# Mutating a nanobody against a ribonuclease P protein

A tryptophan, the only one in the target, lies on a strand in the binding site, which also includes helical leucines and polar glutamines and glutamates. The target is the protein component of ribonuclease P from Cytophagales, and the binder is a nanobody of 118 residues. Every structure and every effect on binding described here was computed by a predictive model, not measured.

Target sequence: MGTFTEHSAEEQPLSYRFPKEERLRSKKLIEQLFREGSSFNSYPLRFVALQVPGSAELPVQVLVSVSKRSFKKAVDRNRIKRQMREAYRLHKHTLSKANPEGGTWCIGILYIGKEKSPFNVISKKLNLGLERLLTK

Starting nanobody: EVQLVESGGGVVQPGGSLRLSCAASGFTISKYNTAWYRQAAGIERELIASISKGGTANYVDSVKGRFTISRDNSENTMYLQMNSLRAEDTGLYYCARIDALRFGKRYWGQGTLVTVSS

Each round mutated the parent sequence, meaning the best design up to that point. Nanobody residues are numbered sequentially, not by an antibody scheme.

## Round 1: F103I

F103I, in the binder's CDR3, was predicted to be tolerated, with no clear gain. Phe103 had nestled among the target's Leu95, Ala98, Trp105, Ile107, Leu133 and Leu134. The smaller isoleucine reached only Trp105 and Leu133, but preserved a backbone-to-backbone hydrogen bond with Leu133, which suggests that this reduced grip sufficed. The starting design remained the parent sequence.

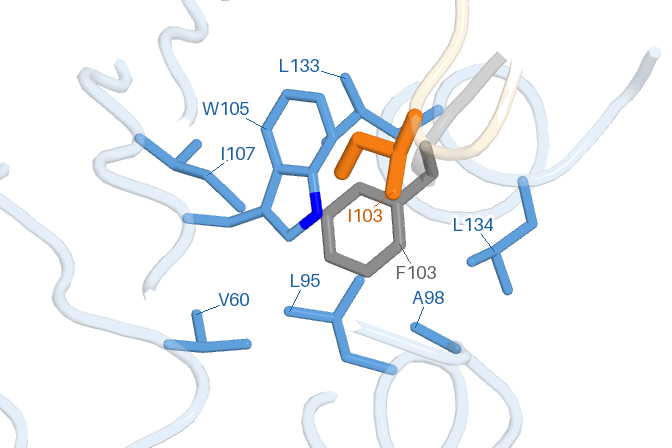
F103I, with the old side chain in gray, the new one in orange and target residues, including Trp105, Leu133 and Leu134, in blue. Dashes in these pictures mark polar contacts in a single prediction; only those that persist from model to model count as bonds in the text.

## Round 2: A100Q

Predicted binding was essentially unchanged by A100Q in CDR3, and the mutation was not kept. Alanine had rested against the target's Trp105, whereas glutamine hydrogen-bonded through its backbone to the target's Ser38. The binder's Leu101 and Phe103 also lost some packing, perhaps offsetting the new bond.

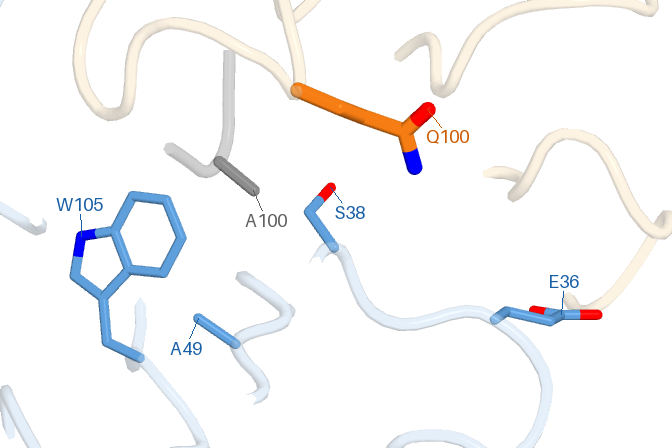
A100Q beside the target's Ser38, Ala49 and Trp105.

## Round 3: R102H

R102H, also in CDR3, was computed to be neutral and was set aside. Arginine had lain against the target's terminal Lys136 and hydrogen-bonded to its backbone, while histidine touched neighboring Thr135 instead. The bond to the chain end thus appeared dispensable.

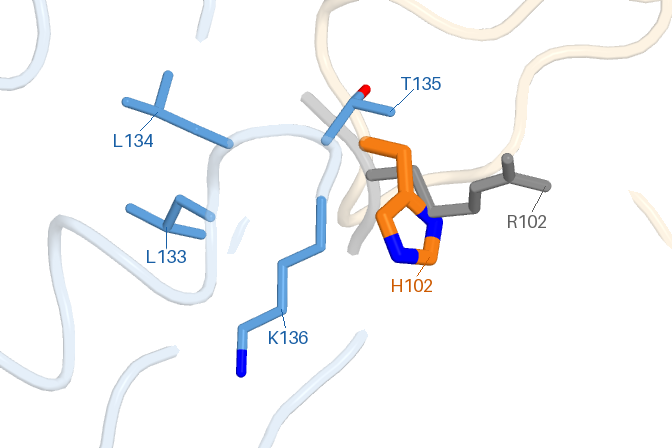
R102H with the target's Leu134, Thr135 and Lys136.

## Round 4: D99F

The CDR3 mutation D99F left predicted affinity about where it was, so the parent sequence stood. Aspartate and phenylalanine both merely grazed the target's Trp105, although the binder's framework Tyr37 gained contact with the target's Glu101. A hydrophobic ring probably offers little where it is hardly buried against the target.

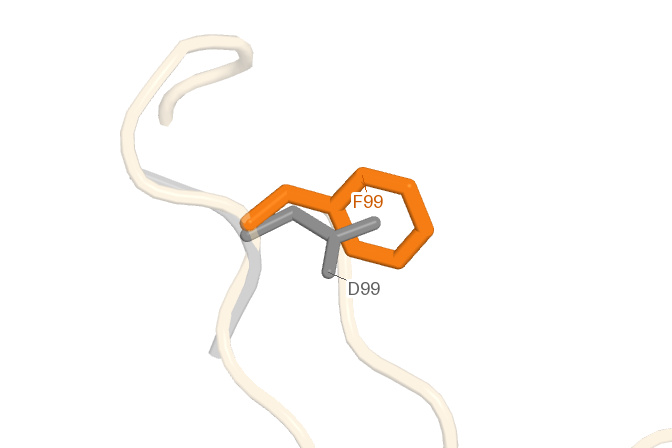
D99F, with no target residue near enough to be drawn.

## Round 5: G55K

G55K, in CDR2, was predicted to be tolerated but brought no advantage and was dropped. Like glycine, lysine scarcely reached the target's Glu36, though the binder's Lys53 came to rest against that residue. Placing opposite charges near each other does not ensure a salt bridge.

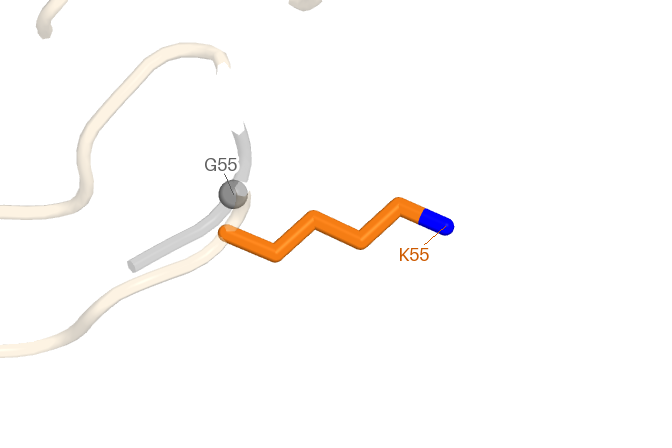
G55K, with no target residue within drawing range.

## Round 6: S50K

Predicted affinity was lower with S50K in CDR2, which was discarded. Ser50 had sat against the target's Pro53. The mutant could not be placed reliably on the target, so it is only an inference that a long, charged side chain fitted this spot poorly.

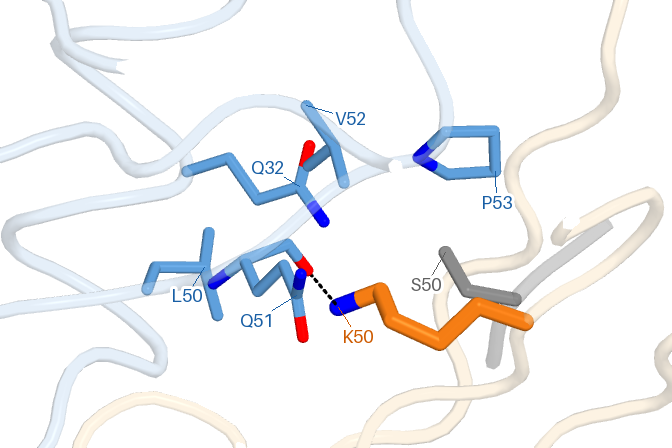
S50K near the target's Gln51, Val52 and Pro53.

## Round 7: S50D+R106G

S50D+R106G, spanning CDR2 and CDR3, was computed to be unfavorable and was not retained. In the parent sequence, Ser50 touched the target's Pro53, while Arg106 formed a salt bridge with the target's Glu101 and hydrogen bonds to Gln51 and the Pro100 backbone. No dependable arrangement emerged for the mutant. Either the charge beside proline or the loss of arginine could have been responsible.

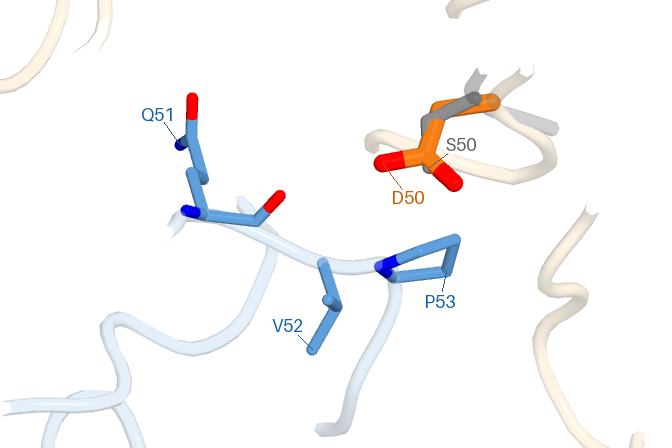
S50D with the target's Gln51, Val52 and Pro53.

## Round 8: N58S

N58S in CDR2 reduced predicted binding and was rejected. Asn58 had hydrogen-bonded to the target's Gln32 while leaning on Val52 and Pro53. Serine may be too short to do both, although the mutant's modelled position was too uncertain to tell.

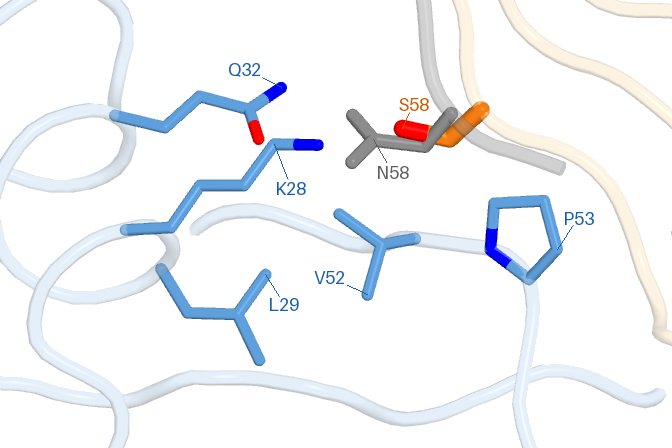
N58S among the target's Gln32, Val52 and Pro53.

## Round 9: T56H

The CDR2 mutation T56H was inferior by the score, leaving the parent sequence in place. Thr56 had contacted the target's Gln32 and hydrogen-bonded to Arg35 and Glu36. Histidine's contacts could not be established, but a ring would plausibly struggle to reproduce the geometry of a compact hydroxyl.

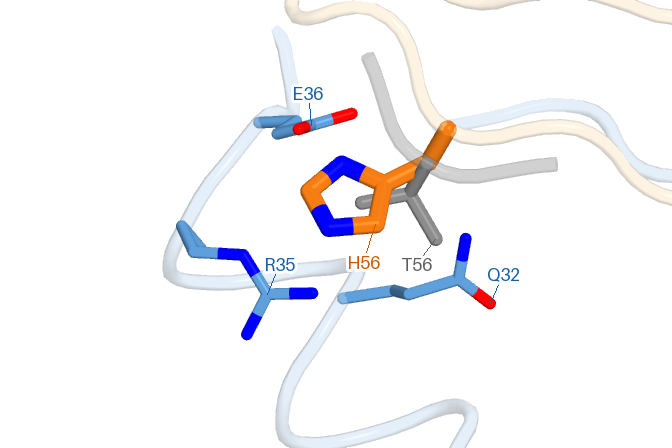
T56H next to the target's Gln32, Arg35 and Glu36.

## Round 10: T56R

T56R was predicted to be damaging and was not adopted. Arginine might in principle have replaced threonine's hydrogen bond to the target's Glu36 with a salt bridge, yet the model found no trustworthy binding mode. Together with histidine, this suggested that bulk was unwelcome here.

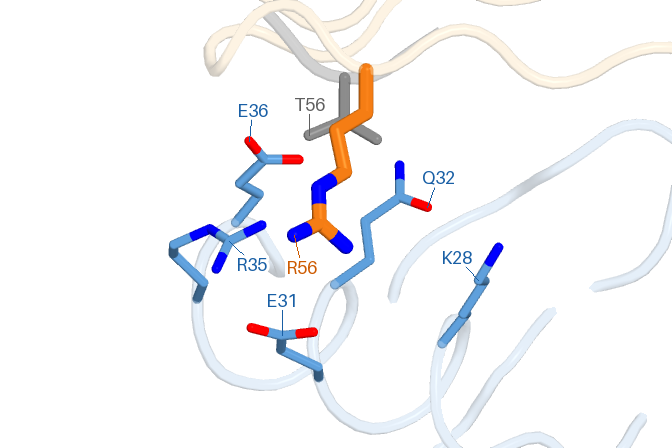
T56R with the target's Glu31, Gln32, Arg35 and Glu36.

## Round 11: L101F+F103L

With L101F+F103L in CDR3, predicted binding was about the same, and neither mutation was carried forward. Phe101 kept leucine's contacts with the target's Ser38 and Phe40 and added Ser39. Leu103 lost the target's Leu95 and Ile107 but held Ala98, Trp105, Leu133 and Leu134, along with the backbone bond. The mutations may each have been neutral, or may have cancelled out.

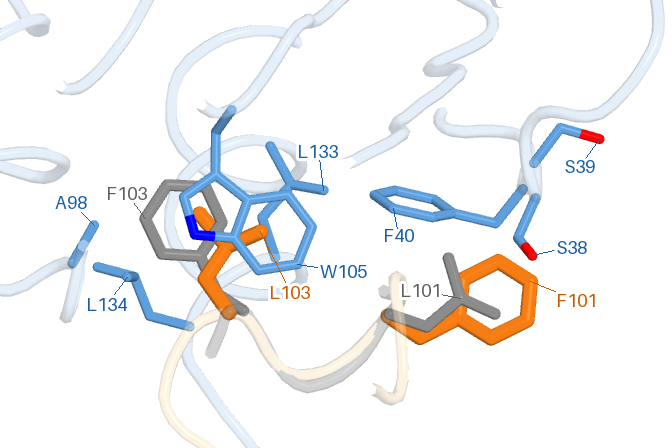
L101F+F103L against the target's Ser38, Ser39, Phe40, Trp105 and Leu133.

## Round 12: S52A

S52A in CDR2 was predicted to be advantageous, and the mutant became the parent sequence. Alanine gave up serine's hydrogen bond to the target's Glu36 but still touched that residue, and the backbone of the binder's Thr56 gained a bond to it. A hydroxyl must shed water to bond at an interface, and this one may not have repaid that cost.

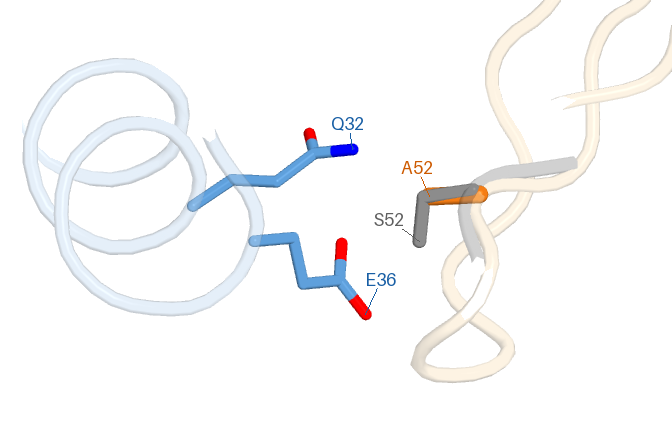
S52A beside the target's Gln32 and Glu36.

## Round 13: T56D+N58H

Predicted affinity was far lower for T56D+N58H, and the pair was abandoned. The original CDR2 residues had between them hydrogen-bonded to the target's Gln32, Arg35 and Glu36, whereas the mutant had no reliable placement. Aspartate may have repelled Glu36, and histidine may have fitted poorly by Val52 and Pro53, but their effects could not be separated.

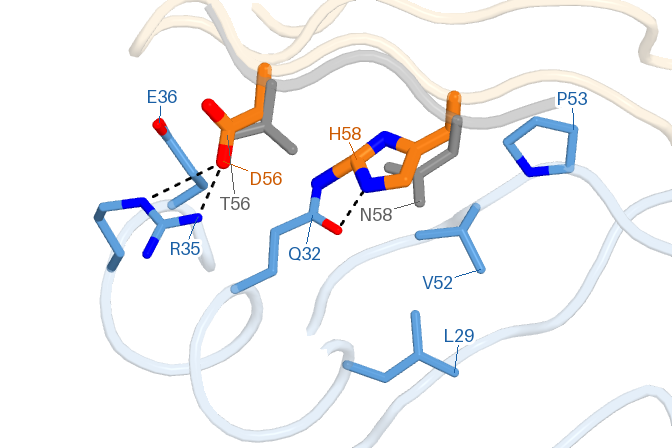
T56D+N58H with the target's Gln32, Arg35, Glu36 and Pro53.

## Round 14: N33Q+F103Y

N33Q+F103Y improved predicted binding, and both mutations joined Ala52 in the parent sequence. In CDR1, Asn33 had only brushed the target's Leu50, while the longer glutamine lay against Gln51 and hydrogen-bonded to its backbone.

In CDR3, Tyr103 kept phenylalanine's packing with the target's Trp105 and Leu134 and its backbone bond to Leu133. It traded packing against Ile107 and Leu133 for Lys97 and Ala98, and hydrogen-bonded to the Lys97 backbone. Both new side chains thus reached target backbone, a plausible benefit, but neither was tested alone.

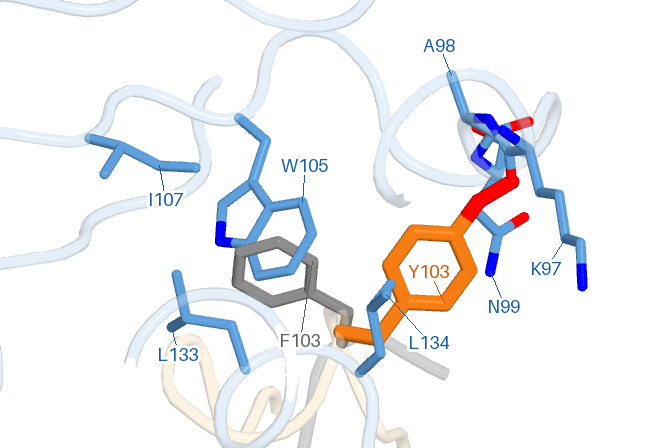
F103Y among the target's Lys97, Ala98, Trp105 and Leu134.

## Round 15: Y103R

Y103R was computed to be unfavorable, so tyrosine stayed. Arginine left the target's Trp105 and Leu134 for Thr135, and the backbone pairing shifted from Leu133 to Arg132. The binder's Arg45 also lost a salt bridge with the target's Glu101. Phenylalanine, isoleucine, leucine and tyrosine had all touched Trp105, suggesting that this patch suited a largely nonpolar side chain better than a charged one.

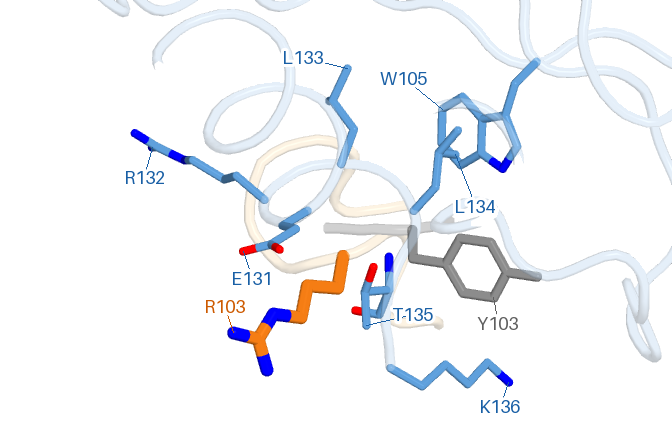
Y103R with the target's Trp105, Arg132, Leu133 and Thr135.

## Round 16: A52N

A52N in CDR2 was superior by the score and was kept. Alanine had simply touched the target's Glu36, whereas asparagine hydrogen-bonded to both Gln32 and Glu36 and also reached Leu50. The binder's Gln33, Tyr37 and Leu101 gained contacts too, although the backbones of Gly54, Gly55 and Thr56 lost their bonds to Glu36. Since alanine had outranked serine, polarity alone was an unlikely explanation; the amide's ability to bridge target side chains may have mattered more.

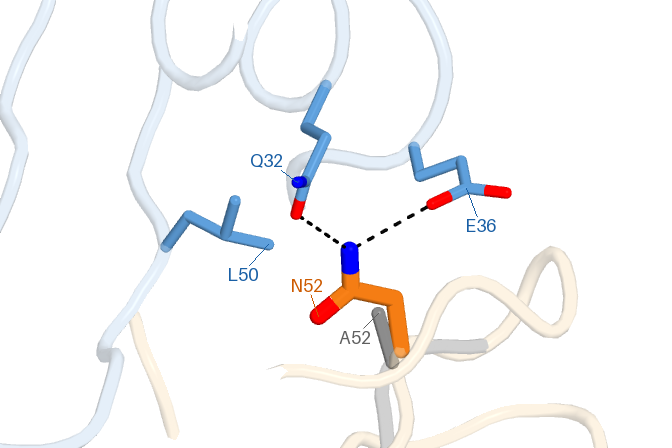
A52N beside the target's Gln32, Glu36 and Leu50.

## The resulting design

The best design came from round 16 and carried N33Q+S52N+F103Y relative to the start. Its predicted binding was greatly improved over the starting nanobody, and its interface was modelled with confidence.

Final sequence: EVQLVESGGGVVQPGGSLRLSCAASGFTISKYQTAWYRQAAGIERELIASINKGGTANYVDSVKGRFTISRDNSENTMYLQMNSLRAEDTGLYYCARIDALRYGKRYWGQGTLVTVSS

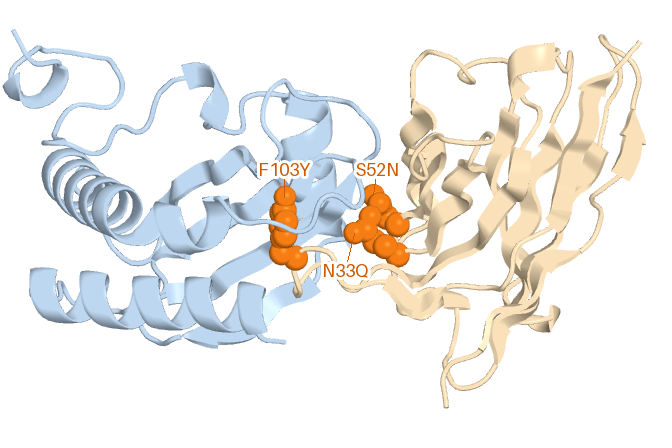
The whole final complex, with the target in pale blue, the binder in pale orange and the side chains that differ from the start as orange spheres.

## What this target wants from a binder

At the target's Trp105, Leu133 and Leu134, the predictions favored an aromatic or aliphatic residue at binder position 103, with its backbone paired to Leu133. Tyrosine there, together with a glutamine at binder position 33 reaching the target's Gln51 backbone, was the preferred combination. Tyrosine's bond to Lys97 was absent from the final model, so its packing looked like the more durable feature.

Around the target's Gln32, Glu36 and Pro53, the predictions favored compact, uncharged polar residues in CDR2: Ser50, Asn52, Thr56 and Asn58. The binder's Arg106 remained engaged with the target's Gln51 and Glu101, though its contribution was never isolated. The substitutions tried at binder positions 55 and 99 to 102 made little computed difference.

The predictions argued against lysine at binder position 50, histidine or arginine at 56, serine at 58 and arginine at 103, as well as the pairs S50D+R106G and, most strongly, T56D+N58H.